# Reshaping a nanobody against a Capnocytophaga DUF695 protein

The target, a DUF695 domain-containing protein from Capnocytophaga (possibly just one domain): MCYILIISTDFPKDLALYNSENLFFEKMQNPSKINLKYPYCYEVATMAPNSCSCHLRVFEQSLAQDIGFCELQDWLEEKDNDENILNTQLLFKIIKNLVDEGFKVDSFLYWNGEEPIAQQKIEVNLNQTDETHFALFENTYFNYLGNTKDN

The starting nanobody: QVQLQESGGGLVQAGGSLRLSCAASGNTISDEDMGWYRQAPGKEREFVASITSFGRTNYADSVKGRFTISRDNAKNTVYLQMNSLKPEDTAVYYCAVTRLVLGSNGYRVLYWGQGTQVTVSS

Backbone model:
Amino acid sequence: MCYILIISTDFPKDLALYNSENLFFEKMQNPSKINLKYPYCYEVATMAPNSCSCHLRVFEQSLAQDIGFCELQDWLEEKDNDENILNTQLLFKIIKNLVDEGFKVDSFLYWNGEEPIAQQKIEVNLNQTDETHFALFENTYFNYLGNTKDN
Amino acid sequence: QVQLQESGGGLVQAGGSLRLSCAASGNTISDEDMGWYRQAPGKEREFVASITSFGRTNYADSVKGRFTISRDNAKNTVYLQMNSLKPEDTAVYYCAVTRLVLGSNGYRVLYWGQGTQVTVSS
Repeated sequence: MCYILIISTDFPKDLALYNSENLFFEKMQNPSKINLKYPYCYEVATMAPNSCSCHLRVFEQSLAQDIGFCELQDWLEEKDNDENILNTQLLFKIIKNLVDEGFKVDSFLYWNGEEPIAQQKIEVNLNQTDETHFALFENTYFNYLGNTKDN
Repeated sequence: QVQLQESGGGLVQAGGSLRLSCAASGNTISDEDMGWYRQAPGKEREFVASITSFGRTNYADSVKGRFTISRDNAKNTVYLQMNSLKPEDTAVYYCAVTRLVLGSNGYRVLYWGQGTQVTVSS
């Protein structure tokens, strides 16, 4: 079984222009609007086109509050290889670039074959996130923000 | 747009109990993190308790052991059970939809409720 990462954005060009050796943004023809807010939806393929999103850095849903985007503590071992981590850093850079340009981006990660229903929703403060510690979480919706207003 | 309406406030003697309810309308809150905040006159609004969409709870030290937050997603409602009330608990209590913010490791309030007055007499 594989992870599926879907993203949406109001960026008007096809994100395939950011495709690389290991990351592919594949426009969805008939998106079901599964917990995504913005008009243009994509599946993210890793390592090859039309593949799943399995070569990314992913943690269990319940860990988000405990580890955030920080250096891992002794009680939690990194299980993702260097390639997954580097792919996730590249994904982060592309997302941050879009948001810095004024576009909106969100994402949702789920298991292929399950109902794609978010079980938690998180905001990502891109300006305070170290890209080397960025990760995704199972069944988690991310909305990516460049400047988060203090309220 | 989510609208939040608190109820269950009122006047109670010290040592007594109250149960606050927060009914949400306009959208479901089953996938949202929720919280209770309070504001005493002349003071800033302060955190009281939170509950995640999957049921994990957190409490301010001043209420830990006395207050219990819970949710009933079928009724689209969040509760705050307040026991062993003290005059210091006197405040307007607000329900809120909150969002965990990673990077800054904080919470942001997306929507505030209308508030309900709790007055604890000595």

The site spans a helical stretch around Gln65, the loop holding Gly68 and Phe69, and a strand from Gln120 to Asn125 that leads to Gln128. The binder's CDR3 lies along that strand, with Leu100 and Leu102 hydrogen-bonding to it backbone to backbone.

Numbering runs sequentially along each chain, without an antibody scheme. Every swap is in the binder, and each variant is built on and compared with the template, the best design so far. All structures and outcomes are computed, not measured.

## L100Y/L102W

Is L100Y/L102W predicted to be beneficial, detrimental or neutral?

Result: Strongly detrimental. In the template, Leu100 rests against the target's Gln65 and Ile122, and Leu102 against Gly68, Phe69 and Ile122. The variant cannot be placed reliably, perhaps because the larger rings crowd the strand pairing.

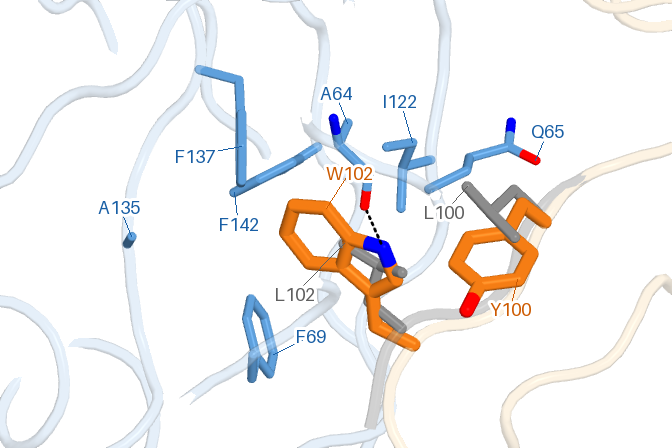
L100Y/L102W near the target's Gln65, Phe69 and Ile122, with old side chains gray, new ones orange and target residues blue. These views use one predicted model apiece and draw its polar contacts as dashes; the text follows the consensus of the predictions, so the two can differ.

## S104Q/Y107W/R108T

Should S104Q/Y107W/R108T strengthen or weaken predicted binding?

Result: Weaken it greatly. The original residues all reach the target: Ser104 touches Gln128, Tyr107 hydrogen-bonds to Gln65, and Arg108 forms a salt bridge with Glu123. No dependable pose emerges. Losing the tyrosine hydroxyl and the positive charge could both matter.

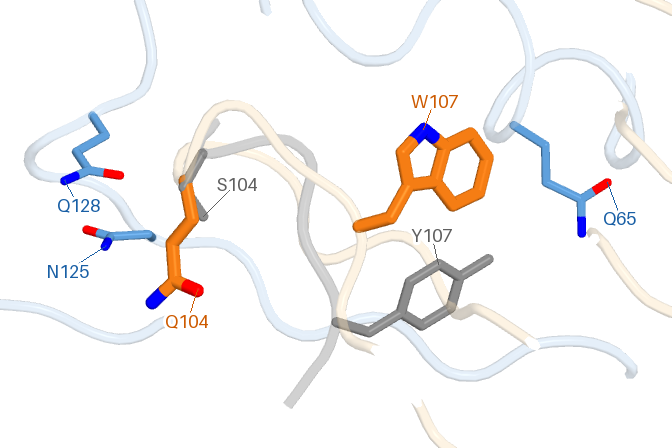
S104Q and Y107W with the target's Gln65, Asn125 and Gln128.

## S104P/N105R/L110D

Which way does predicted affinity move with S104P/N105R/L110D?

Result: Sharply downward. Ser104 meets the target's Gln128, but Asn105 has no stable partner and Leu110 only grazes Glu123. These modest contacts don't explain the loss, and the variant's pose is uncertain. Proline might distort the loop, or aspartate repel Glu123.

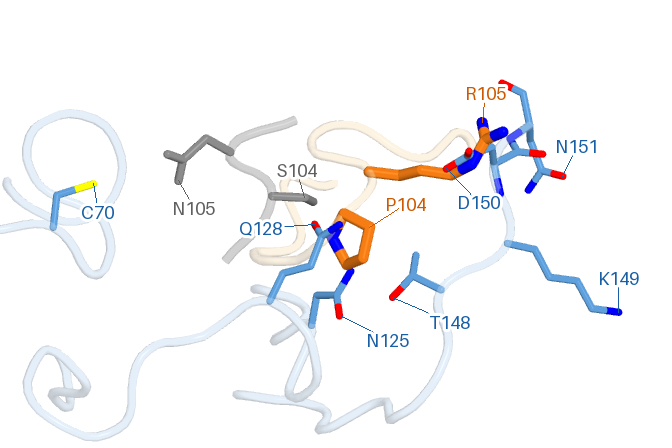
S104P and N105R, overlaid on the earlier pose, with the target's Cys70, Asn125 and Gln128.

## R99K/G103S

True or false: R99K/G103S is predicted to outperform the template.

Result: False; it falls far behind. Arg99 lies across the target's Lys121, Ile122 and Glu123, despite sharing Lys121's charge. Gly103 skims Phe69, Asn125, Gln128 and Thr129. The swaps look mild, yet the model finds no convincing placement, so preserving charge is no guarantee.

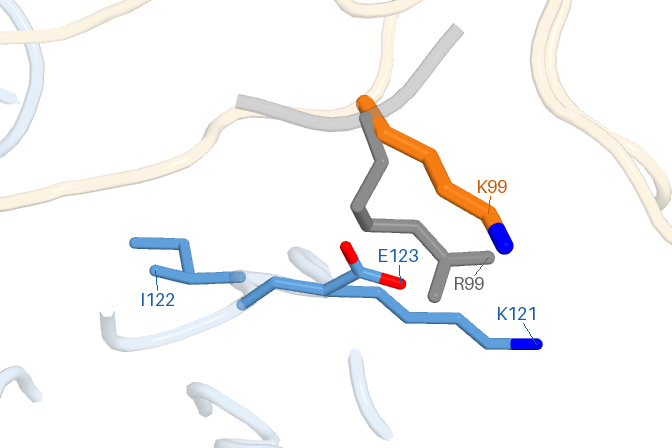
R99K beside the target's Lys121, Ile122 and Glu123.

## S53Q/L100H

Is S53Q/L100H deleterious to predicted binding?

Result: Yes, severely. Ser53 in CDR2 hydrogen-bonds to the backbone of the target's Gln119, a job for which glutamine may be too long. Histidine brings a polar ring to where Leu100 meets Ile122. With no trustworthy pose, either explanation remains tentative.

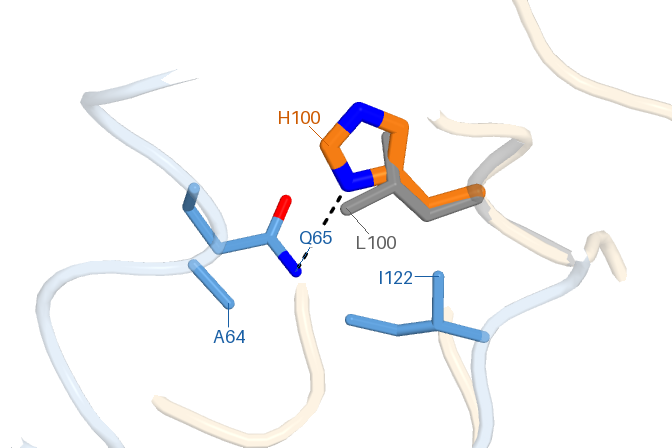
L100H with the target's Ala64, Gln65 and Ile122.

## S53G/L102P

Beneficial, detrimental or neutral: what is the prediction for S53G/L102P?

Result: Highly detrimental. Glycine removes the hydroxyl that Ser53 offers the target's Gln119. Proline lacks a backbone NH, so it cannot fully reproduce Leu102's pairing with Glu123 and Asn125. Both are plausible reasons why the complex cannot be modelled with confidence.

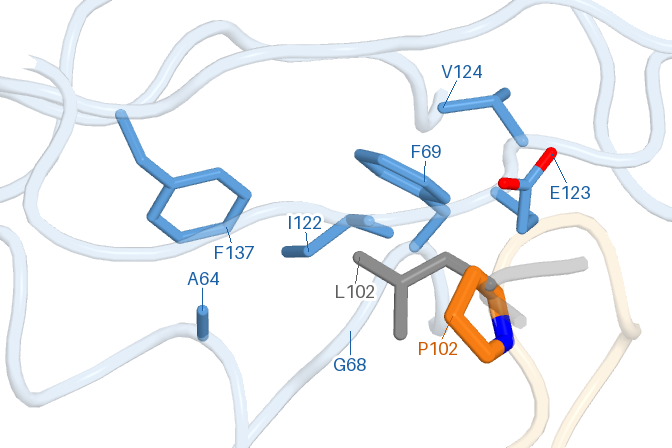
L102P among the target's Gly68, Phe69, Ile122 and Glu123.

## T52V/G103P

Is T52V/G103P expected to strengthen or weaken binding?

Result: Strengthen it, in the model, and this variant becomes the template. Pro103 settles against the target's Gln128 and Thr129, which glycine only brushed. Val52, like threonine before it, hardly reaches Gln65. Elsewhere, the binder's Leu102 gains contact with Phe137, and Phe54 with Gln65. Proline may brace the loop while adding surface, though neither swap is tested alone.

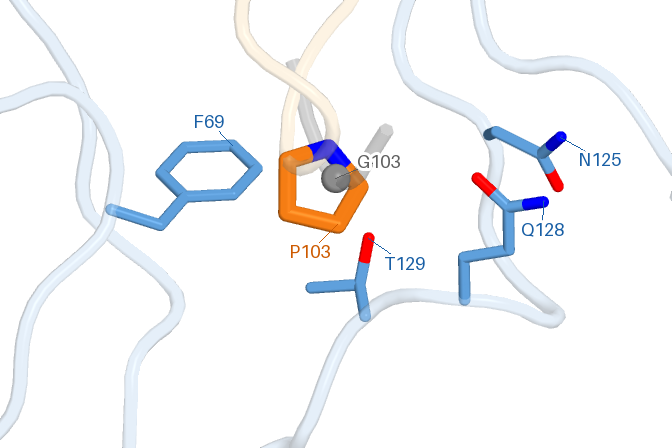
G103P with the target's Phe69, Asn125, Gln128 and Thr129.

## D33S/L102T

Where does D33S/L102T take the computed affinity?

Result: Far downward. Asp33 makes only glancing contact with the target's Gln65, whereas Leu102 now nestles among Gly68, Phe69, Ile122 and Phe137. Threonine is shorter and more polar, probably a poor match for that greasy patch. The variant has no reliable pose.

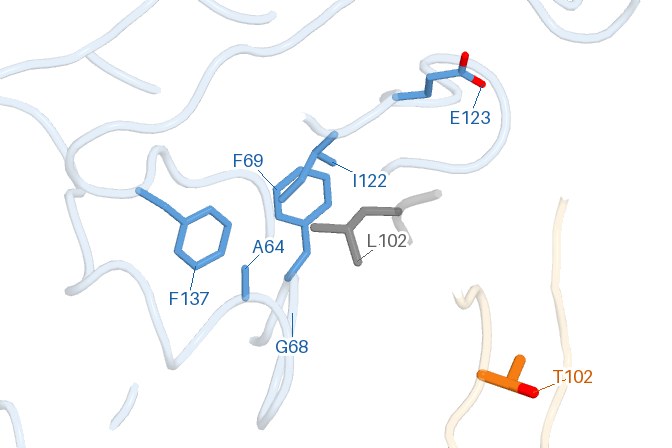
L102T, overlaid on the earlier pose, with the target's Phe69, Ile122 and Phe137.

## R99K/V101T

True or false: R99K/V101T should beat the template in predicted binding.

Result: False, by a wide margin. Lys99 keeps the target's Glu123 but loses arginine's packing against Lys121 and Ile122. Thr101, like valine, just skims Glu123 and Asn125. The binder's Glu32 also loses its salt bridge to Lys121, Phe54 shifts from Gln65 to Gln119, and Asn105 gains a hydrogen bond to the Gln65 backbone. Thinner coverage of the strand may outweigh that gain.

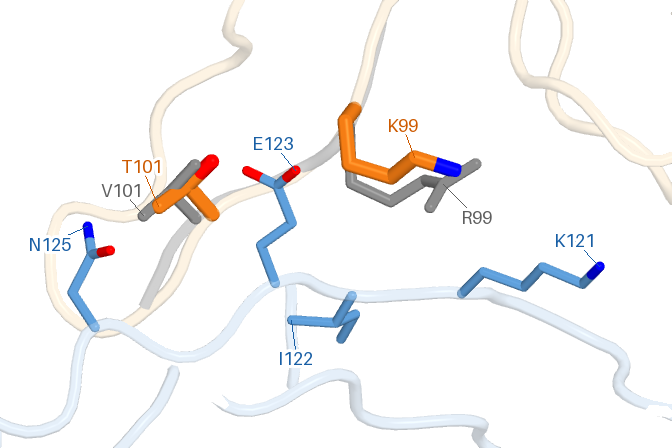
R99K/V101T along the target's Lys121, Ile122, Glu123 and Asn125.

## F54E/R99L

Does F54E/R99L harm predicted binding?

Result: Yes, it is deleterious. Leu99 covers the same target residues as arginine, Lys121 through Glu123, without the like-charge pairing. Glu54, however, gives up phenylalanine's contact with Gln65 and only brushes Gln61 and Gln119. The binder's Val101 gains packing with Glu123, and Asn105 bonds to the Gln65 backbone. The lost ring is a plausible cause, but leucine cannot be cleared.

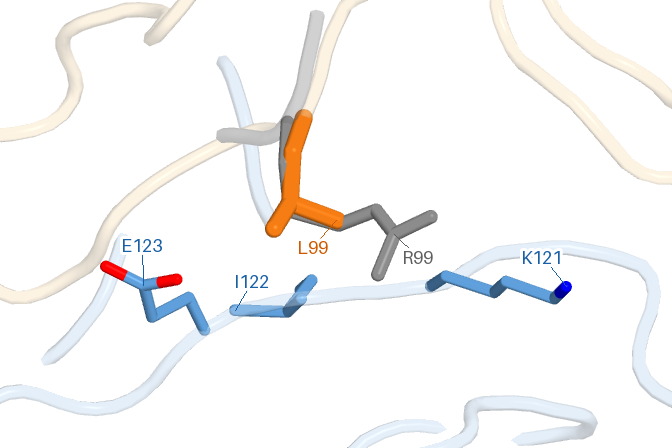
R99L against the target's Lys121, Ile122 and Glu123.

## L102T/N105Q

Which label fits the prediction for L102T/N105Q: beneficial, detrimental or neutral?

Result: Very detrimental. Asn105 sits only loosely by the target's Ala64 and Gln65, while Leu102 is well surrounded. Threonine at 102 again comes with an uncertain pose, now with a different partner swap, which points toward the missing leucine.

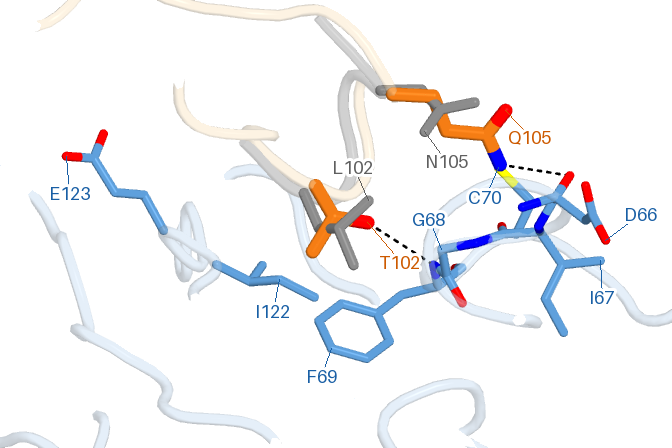
L102T/N105Q near the target's Asp66, Gly68, Phe69 and Ile122.

## L102N/R108Q

Will L102N/R108Q strengthen or weaken modelled binding?

Result: Weaken it substantially. Asparagine is close to leucine in shape, but offers a polar amide to the target's Phe69, Ile122 and Phe137. Glutamine cannot replace Arg108's salt bridge to Glu123. The model settles on no credible arrangement, and either loss could be responsible.

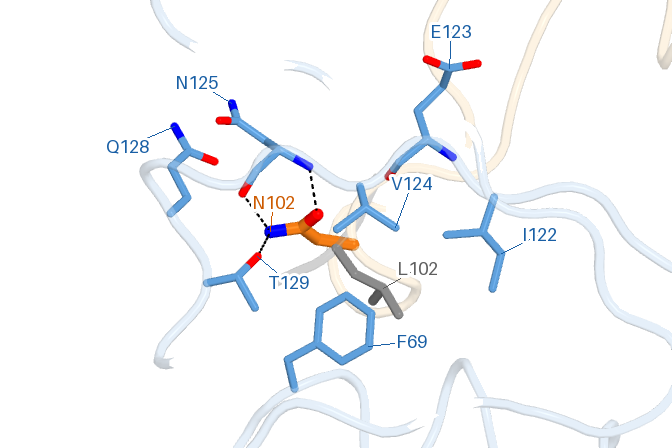
L102N with the target's Phe69, Ile122, Glu123 and Asn125.

## P103R/S104G

In which direction does P103R/S104G shift predicted affinity?

Result: Steeply downward. Arg103 touches the target's Phe69, Gln128 and His133, hydrogen-bonds to the Phe69 backbone, and bonds to Asn125 through its own backbone. But proline's packing with Thr129 goes, Gly104 loses serine's light touch on Gln128, and the binder's Leu102 leaves Phe137. A floppier loop may cost more than the new bonds repay.

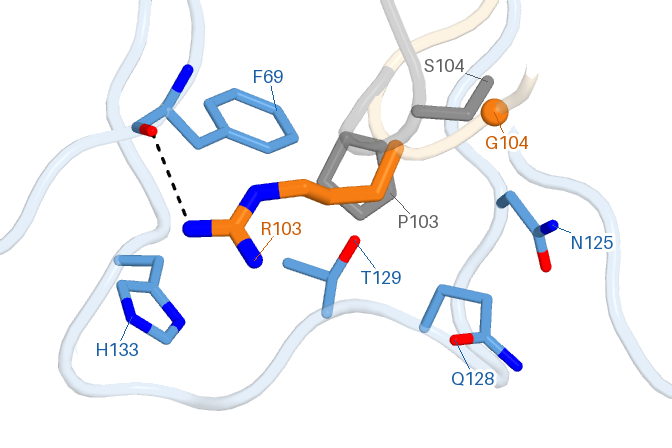
P103R/S104G with the target's Phe69, Asn125, Gln128, Thr129 and His133.

## N58K/N105I/G106T

True or false: N58K/N105I/G106T would outperform the template in the model.

Result: True, and all three swaps are carried forward. Asn105 only grazed the target's Ala64 and Gln65, whereas Ile105 lies against Gln65, Ile67 and Gly68. A branched hydrophobic side chain seems to suit this end of the helix. Positions 58 and 106 make no lasting target contact before or after, though they could contribute indirectly.

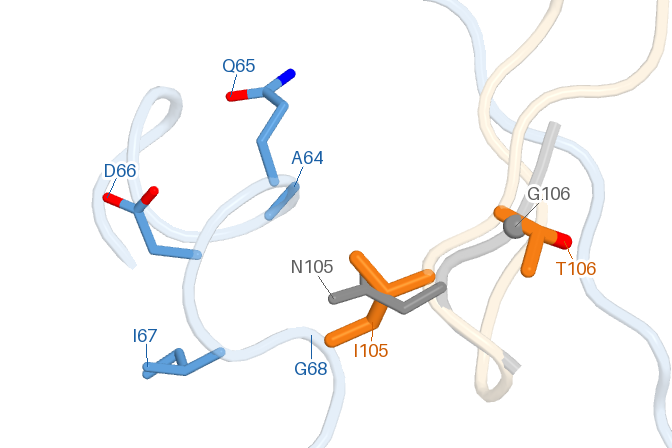
N105I and G106T beside the target's Gln65, Ile67 and Gly68.

## D31W/F54Y

Is D31W/F54Y predicted to be deleterious?

Result: No, it is advantageous and becomes the template. Trp31 trades aspartate's packing and salt bridge with the target's Lys121 for contact with Ala118 and Gln119. Phe54 rests on Gln61 and Ser62 in the outgoing template, and tyrosine keeps that footing while adding a hydrogen bond to Gln65. The trade may be affordable because the binder's Glu32 still pairs with Lys121.

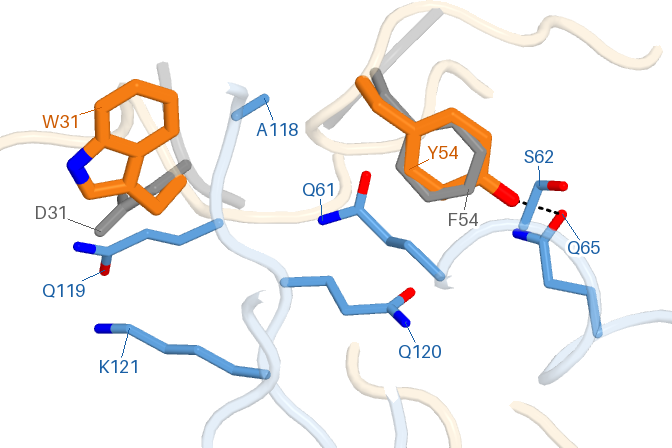
D31W/F54Y with the target's Gln61, Ser62, Gln65, Ala118, Gln119 and Lys121.

## Y54W/L110D

Does Y54W/L110D come out beneficial, detrimental or neutral in the prediction?

Result: Detrimental. Trp54 stays on the target's Gln61 and Ser62 and adds packing and a hydrogen bond with Gln120, but loses tyrosine's bond to Gln65. Asp110 drops leucine's faint contact with Glu123. The Gln65 bond may be the more useful one, or a negative charge near Glu123 may be unwelcome.

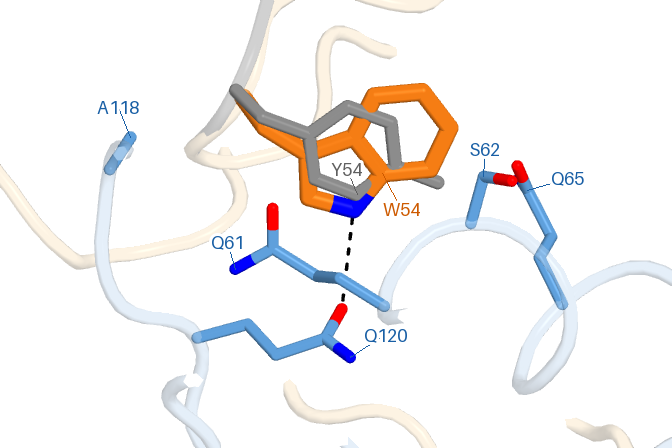
Y54W with the target's Gln61, Ser62, Gln65 and Gln120.

## R99D/P103V

Is R99D/P103V predicted to strengthen or weaken binding?

Result: Weaken it markedly. Aspartate could complement the target's Lys121, but it is much shorter than Arg99 and might repel Glu123. Valine lacks the backbone constraint of Pro103, which sits against Gln128 and Thr129. The pose is too uncertain to separate these effects.

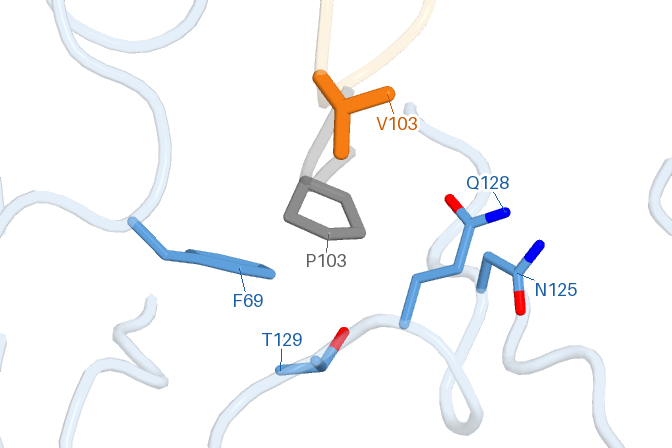
P103V, overlaid on the earlier pose, with the target's Phe69, Asn125, Gln128 and Thr129.

## The final design

The best design carries D31W/T52V/F54Y/N58K/G103P/N105I/G106T. Its interface is confidently modelled, and its predicted binding is far better than the starting nanobody's.

Its sequence: QVQLQESGGGLVQAGGSLRLSCAASGNTISWEDMGWYRQAPGKEREFVASIVSYGRTKYADSVKGRFTISRDNAKNTVYLQMNSLKPEDTAVYYCAVTRLVLPSITYRVLYWGQGTQVTVSS

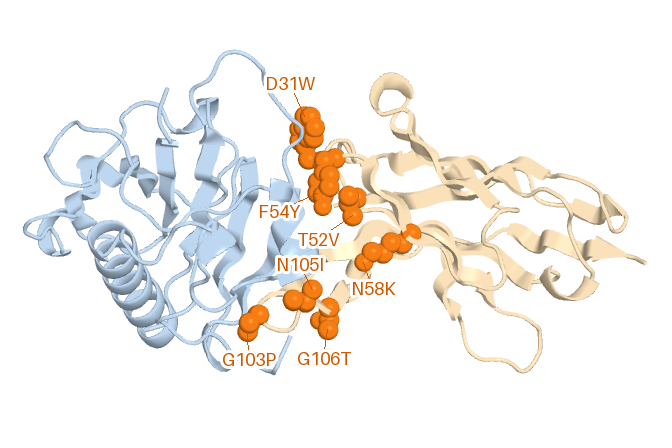
The final complex, with the target pale blue, the binder pale orange and side chains that differ from the start as orange spheres.

## What this target wants

The predictions favor a CDR3 paired backbone to backbone with the target's Glu123 and Asn125, with leucines at binder positions 100 and 102 covering Ile122 and the patch around Phe69 and Phe137. Arg99 spans Lys121 to Glu123, while Arg108 and Glu32 supply opposite charges for Glu123 and Lys121.

Around this core, they favor added packing: a compact, rigid proline at 103 against Gln128 and Thr129, a branched hydrophobe at 105 against Ile67 and Gly68, and a broad ring at 31 against Ala118 and Gln119. In CDR2, a small hydroxyl at 53 reaches the Gln119 backbone, tyrosine at 54 bonds to Gln65, and Arg56 engages Gln65 and Asp66.

Every variant changes several residues, so individual preferences are inferences. Still, the predictions argue against aromatic or polar replacements for either leucine, proline at 102, replacing Arg99, Arg108 or Pro103, and acidic side chains at 54 or near the target's Glu123.